Designing a minibinder against a Chryseobacterium nucleotidyltransferase-like protein

Our target was a nucleotidyltransferase-like protein from Chryseobacterium, possibly a single domain of it.

Target sequence: MLNEILKKLSEKENLVFVGSVSLMLQGFDVEPKDIDIVVTDLNNLENYTEYETDSKFSFSGKRAYILGEICIDIFIEDELPEYTTINGLKCETIFCMKRYYYIILPLVDSYWQNVIKSKLKILK

The site combined a helical face carrying the target's Y100, I103, I104, L107, Y111 and W112, strands presenting F75 among acidic residues such as E77 and E92, and a loop bearing K56, F57 and F59. We began with a 68-residue minibinder that met this surface with two helices.

Starting sequence: SEELTEEELDEEIKILMKVAIYAVMLNDGFLEDEDVDEEEKEEAEEQFERFMDKIQEKIQELLEKKKQ

Computed backbone of the complex, before any changes:
């Protein structure tokens, strides 16, 4: 089911997988529960049931969709993030992920700092 | 004290928007962890909301500076 959804999403050229799906596709031992993507428009995403986004995320053009039992978080931006292609699927680079984790690290309290440090260990 | 150019403001805003995206993904991953009980998830959610409020305030501040 998950791989089938990823393949369908990848038919859209201006779509990049981010988050745990990107990590899974790049060979990390993670099991995504949600699909996170960055797109530059919503074309060809009409078969998803749109939910109203959480107000905390509206400034980034974020939308949340559900397809069956899987939540799809769509972030709409002016340009795609830096990506690499794995089996025809565009995945945000590990370097880009680590950059933002390092930016977030001094901005959060000790609880989230420990979470981020754990994630950084996995990313090496 | 030093004022940012419009291009520097645009870049900072873009970085903060991406920071928000990564914060969402971190929070979602934590909430999916079966080893975390419901009390810990509630505490993490409260801390996440405070962080997102700060990011949103900073973005609004930069957007207002951009209008000047």
């Amino acid at each position: 089911m998950l791989n089938e959804i990823l393949k369908k999403l990848s038919e859209k050229e201006n779509l990049v997988f981010v988050g745990s799906v990107s990590l899974m596709l790049q060979g990390f031992d993670v099991e995504p529960k949600d699909i996170d993507i960055v797109v530059t428009d919503l074309n060809n995403l009409e078969n998803y049931t749109e939910y109203e986004t959480d107000s905390k995320f509206s400034f980034s053009g974020k939308r949340a969709y559900i397809l069956g039992e899987i939540c799809i978080d769509i972030f709409i931006e002016d340009e795609l993030p830096e990506y690499t292609t794995i089996n025809g699927l565009k995945c945000e680079t590990i370097f880009c992920m680590k950059r933002y984790y390092y930016i977030i690290l001094p901005l959060v309290d000790s609880y989230w700092q420990n979470v981020i440090k754990s994630k950084l260990k996995i990313l090496k | 004290s030093e004022e940012l150019t419009e291009e520097e403001l645009d870049e900072e805003i873009k970085i903060l928007m991406k920071v928000a995206i990564y914060a969402v993904m971190l929070n979602d991953g934590f909430l999916e962890d079966e080893d975390v009980d419901e009390e810990e998830k509630e505490e993490a959610e409260e801390q996440f909301e405070r962080f997102m409020d700060k990011i949103q305030e900073k973005i609004q501040e930069l957007l207002e500076k951009k209008k000047q």

All the structures and binding effects here were computed, and none was measured in a laboratory. Every swap was made in the binder, and each design was built on and compared with the current lead, initially the starting sequence.

The first design swapped K to G at position 14 and I to Y at position 21, both in the first helix, and ranked about the same. Glycine gave up a salt bridge to the target's E79. Tyrosine kept the isoleucine's contact with the target's F75 and exchanged E77 for V38.

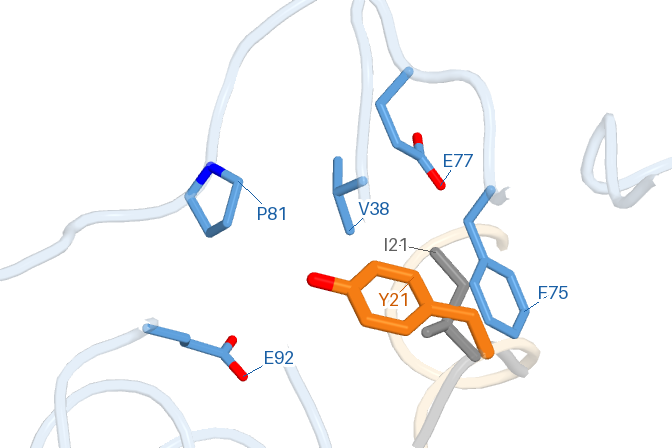
I to Y at binder position 21 near the target's V38, F75 and E77, with the old side chain gray, the new one orange and target residues blue. In every panel, a dashed line is a polar contact in that particular model; some don't hold up in repeat predictions, and the text doesn't count them.

Swapping E to D at position 32, in the same helix, was predicted to be harmless. The shorter acid still touched the target's K33 and no longer sat close to the like charge of D34, but this brought no advantage.

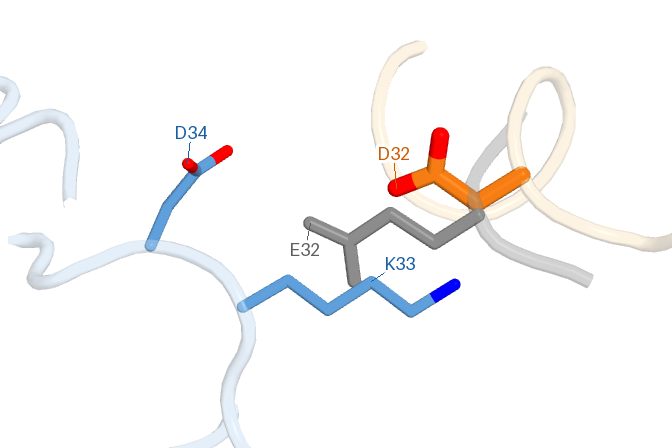
E to D at binder position 32, with the target's K33 and D34.

Next came I to L at position 15 with I to T at position 21, a pair predicted to be tolerated. Leucine only grazed the target's Y100 and I103, where isoleucine had nestled. Threonine stayed against the target's F75 and hydrogen-bonded to E77, perhaps offsetting the looser fit.

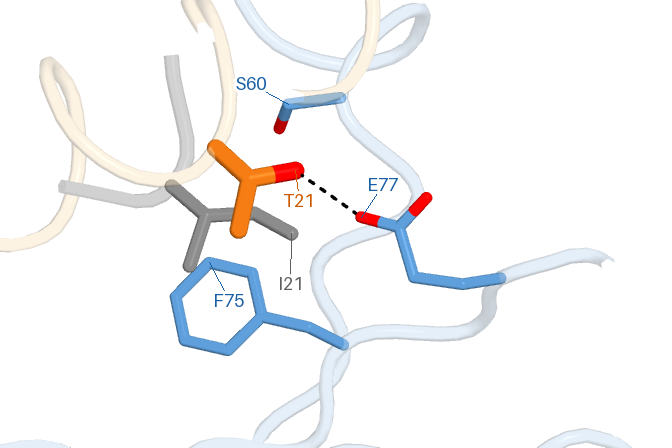
I to T at binder position 21, with the target's S60, F75 and E77.

Combining I to M at position 15 with D to N at position 53, in the second helix, left the ranking essentially unchanged. Methionine kept the target's I103 but lost Y100, and the neutral asparagine gave up a salt bridge to the target's K56.

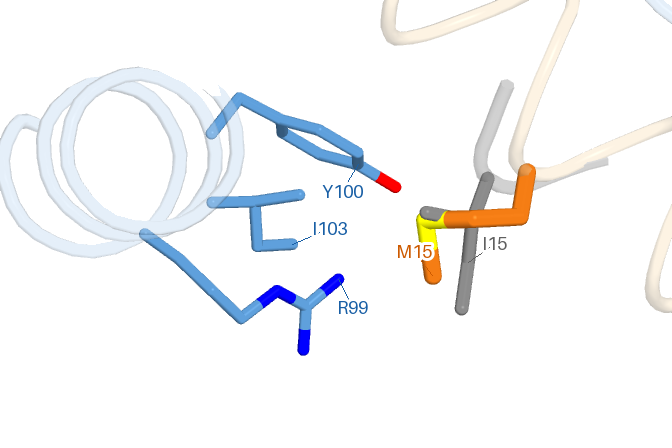
I to M at binder position 15, with the target's R99, Y100 and I103.

D to F at position 28, in the first helix, and Q to E at position 56, in the second, were together predicted to be harmless. Phenylalanine removed a negative charge near the target's D34 and D73 but found little to touch. Glutamate left the target's F59 for F57, hydrogen-bonding to its backbone.

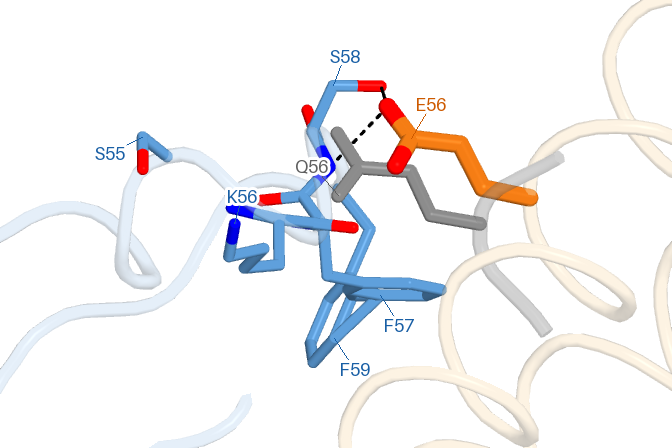
Q to E at binder position 56, with the target's K56, F57 and F59.

With D to P at position 53, the design again ranked level. Proline made no lasting contact with the target, so the salt bridge to its K56 appeared dispensable, even when the replacement was a residue that usually strains a helix.

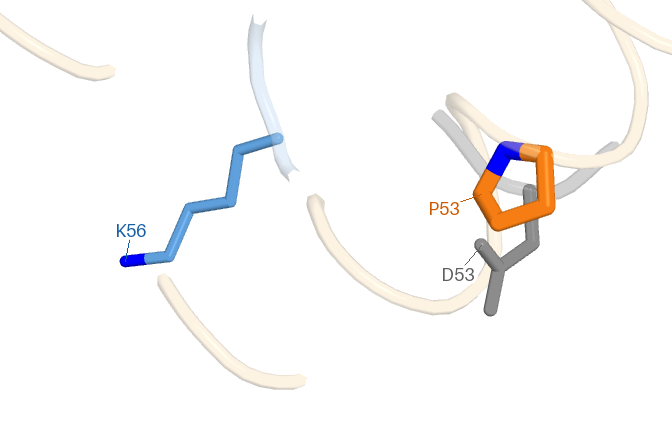
D to P at binder position 53, with the target's K56.

I to R at position 21, together with D to N at position 28, was predicted to improve binding greatly. Arginine preserved the isoleucine's contacts with the target's F75 and E77, added V38, and formed salt bridges with E77 and E92. Its long stem and charged tip suited a greasy patch bordered by acids. Asparagine, meanwhile, removed the like charge near the target's D34 and D73.

The arginine was the likelier contributor, since removing that charge with phenylalanine had brought no gain, but neither swap was tested alone. Both were carried forward in the new lead.

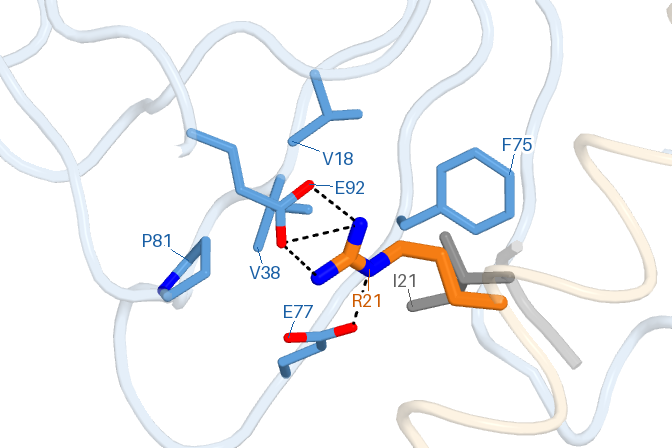
I to R at binder position 21, with the target's V38, F75, E77 and E92.

The following design swapped V to M at position 19, in the first helix, and ranked better. In the current lead, valine touched the target's Y100 and I104. Methionine held these and also reached I103, suggesting that a longer, flexible side chain filled this hydrophobic surface more fully. This design became the current lead.

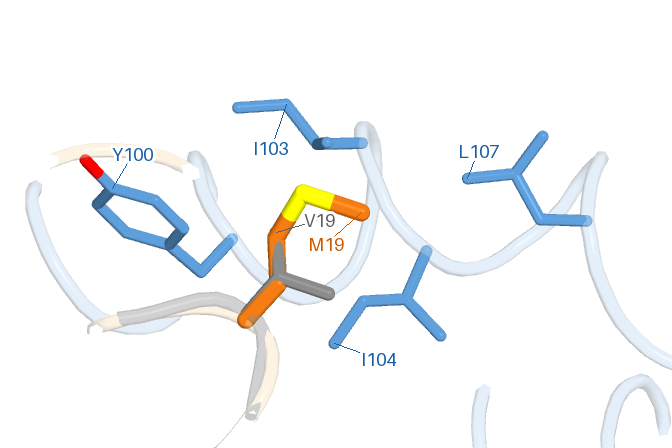
V to M at binder position 19, with the target's Y100, I103, I104 and L107.

I to L at position 15, now on its own, was predicted to impair binding. Leucine settled against the target's Y100, which isoleucine by this stage only brushed, while the binder's M19 lost that ring. The two may have competed for it, which would fit leucine having been tolerated earlier, before the methionine was present.

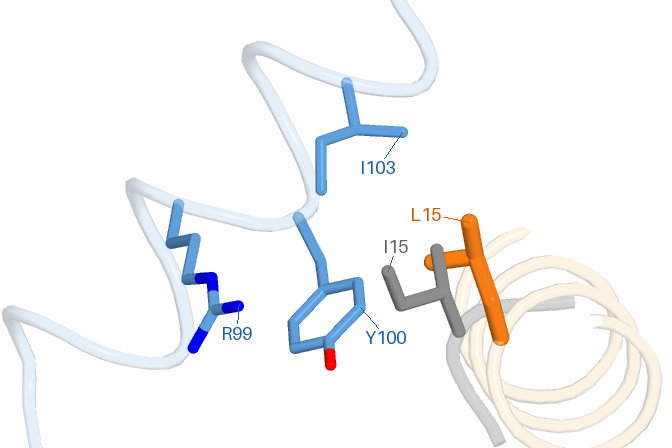
I to L at binder position 15, with the target's R99, Y100 and I103.

In the second helix, F to V at position 51 was predicted to be harmful. The phenylalanine ring had rested on the target's I104, L107 and V108. Valine lost I104 and scarcely reached the others, so it was probably too small to cover this hydrophobic patch.

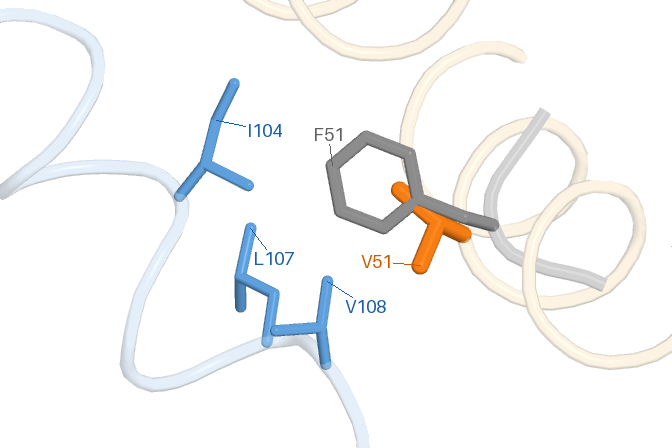
F to V at binder position 51, with the target's I104, L107 and V108.

Swapping Y to T at position 22 and Q to G at position 47, one in each helix, was predicted to be tolerated. Threonine retained the target's Y100 and Y101 but lost M97, I104 and a hydrogen bond to E92. Glycine lost a hydrogen bond to the target's D109 backbone and most of the glutamine's packing. New contacts elsewhere, including a salt bridge from the binder's K18 to the target's E79, may have compensated.

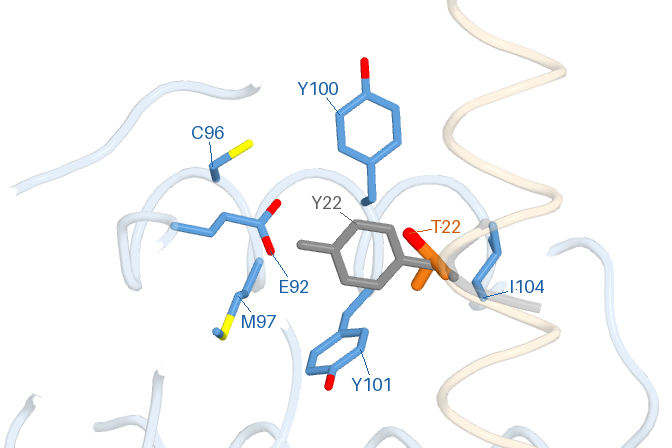
Y to T at binder position 22, with the target's E92, M97, Y100, Y101 and I104.

A design with K to H at position 14 and V to F at position 24, both in the first helix, ranked worse. Histidine touched the target's E79 without the lysine's salt bridge, and phenylalanine kept the target's F75 but lost F57. That bridge had been lost before without penalty, so a poor fit of the bulky ring was plausible, though not established.

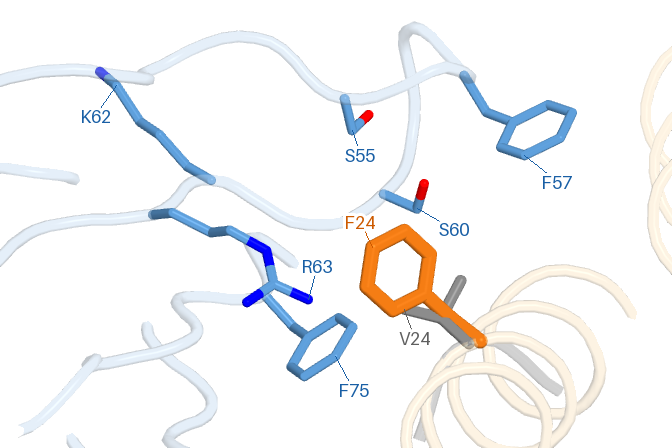
V to F at binder position 24, with the target's F57, K62 and F75.

V to I at position 24 was predicted to be harmless. Isoleucine maintained the valine's contacts with the target's F57 and F75 and added K62. There seemed to be room for slight growth, but no reward, and valine stayed.

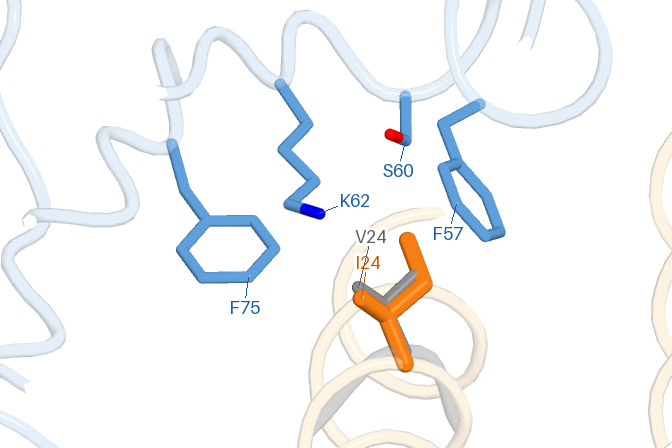
V to I at binder position 24, with the target's F57, K62 and F75.

Then F to V at position 30, in the first helix, and F to H at position 48, in the second, were predicted to be advantageous. Valine touched the target's Y111 and W112, where phenylalanine had touched only Y111, and histidine preserved the contact with W112. The binder's E40 also gained a hydrogen bond to the target's Y111. Smaller side chains may have let the helices settle around these protruding rings, although the swaps could not be credited separately. Both entered the current lead.

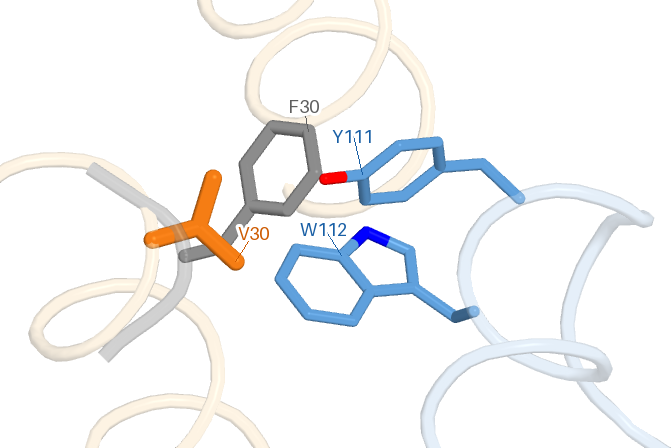
F to V at binder position 30, with the target's Y111 and W112.

M to I at position 25, in the first helix, with Q to G at position 47 ranked about the same. Isoleucine kept the target's D36 and F75 but fell short of V18. Glycine surrendered a hydrogen bond that the glutamine now made to the target's Y111 backbone, again suggesting that little depended on this side chain.

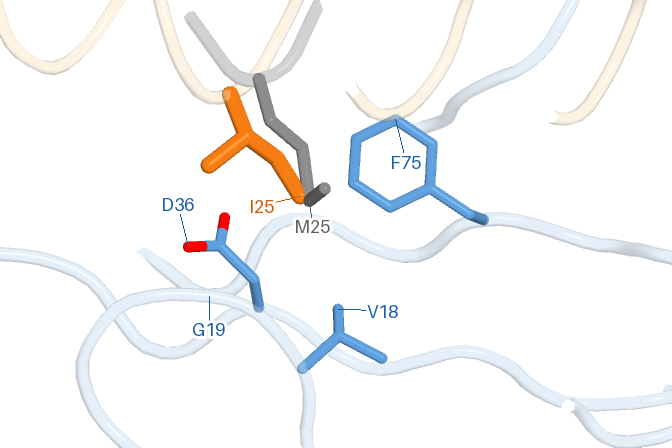
M to I at binder position 25, with the target's V18, D36 and F75.

E to Q at position 32 was predicted to be tolerated. The glutamate had been bridging to the target's R63 while sitting near the like charge of D34. Glutamine hydrogen-bonded to D34 and made a backbone hydrogen bond with the target's K33, so losing an attraction and a repulsion together may have evened out.

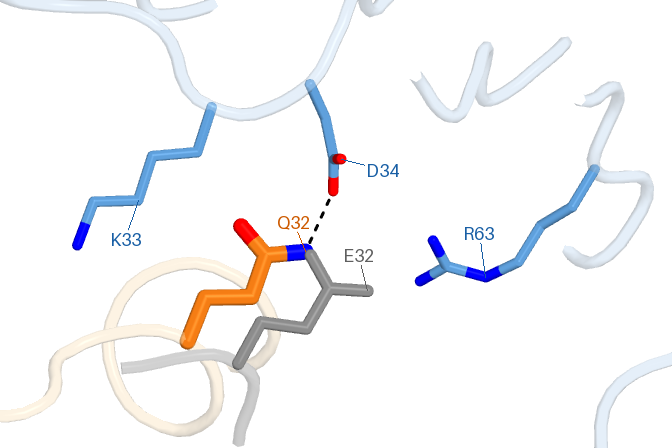
E to Q at binder position 32, with the target's K33, D34 and R63.

Swapping Q to R at position 47 along with F to Y at position 51 was predicted to be severely damaging. Arginine replaced the hydrogen bond to the target's Y111 backbone with a salt bridge to D109. Tyrosine kept the target's V108 but lost I104 and L107, and the binder's M19 came away from the target's Y100. A hydroxyl may be unwelcome on the hydrophobic patch that valine had also failed to cover, though the arginine could have shared the blame.

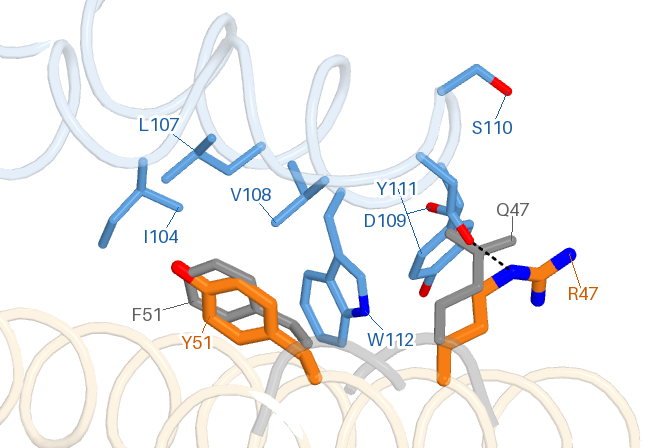
Q to R at binder position 47 and F to Y at position 51, with the target's I104, L107, V108, D109 and Y111.

A to R at position 44 and Q to W at position 56, both in the second helix, ranked worse. Arginine formed a salt bridge with the target's D109 and kept Y111, but lost the alanine's packing and backbone hydrogen bond with W112. Tryptophan touched the target's K56 and F57, just as glutamine had. The binder's N27, E40 and M19 also lost contacts, with the target's W112, Y111 and Y100 respectively, suggesting that added bulk had disturbed the fit.

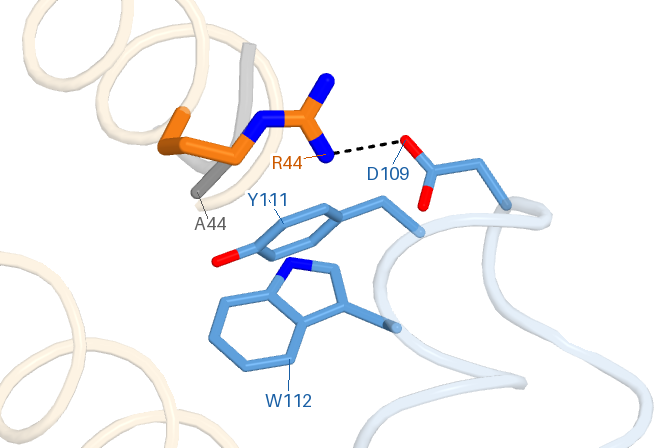
A to R at binder position 44, with the target's D109, Y111 and W112.

The best design overall therefore carried M19, R21, N28, V30 and H48. It ranked far better than the start, and its interface was predicted with confidence.

Final sequence: SEELTEEELDEEIKILMKMARYAVMLNNGVLEDEDVDEEEKEEAEEQHERFMDKIQEKIQELLEKKKQ

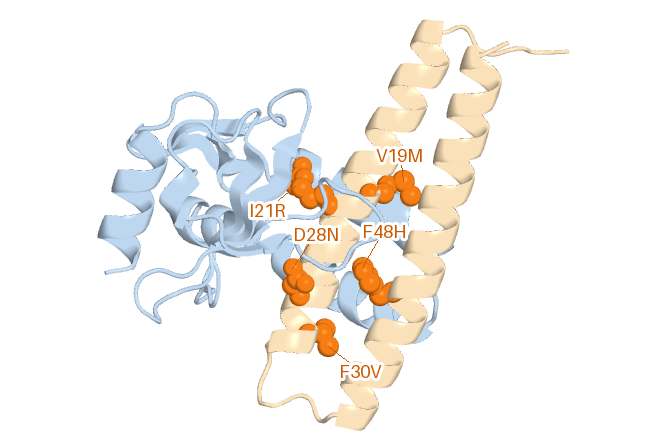
The final complex, with the target pale blue, the binder pale orange and side chains that differ from the start as orange spheres.

So what did this target want? The predictions favored a long, positive side chain at binder position 21, lying across the target's V38 and F75 to reach E77 and E92, paired with neutral asparagine at 28. They favored methionine at binder position 19 against the target's Y100, I103 and I104, and phenylalanine at 51 against I104, L107 and V108. Around the target's Y111 and W112, they favored valine and histidine together at binder positions 30 and 48, with alanine retained at 44. Valine or isoleucine served at binder position 24, beside the target's F75, while 32 and 53 were permissive.

The predictions argued against shrinking the binder's F51 or placing leucine at 15 beside its M19. Less certainly, because these came in pairs, they argued against tyrosine at 51, phenylalanine at 24, and arginine at 44 or 47. New salt bridges accompanied a predicted gain where the surrounding hydrophobic contacts survived, and did not rescue designs that gave those contacts up.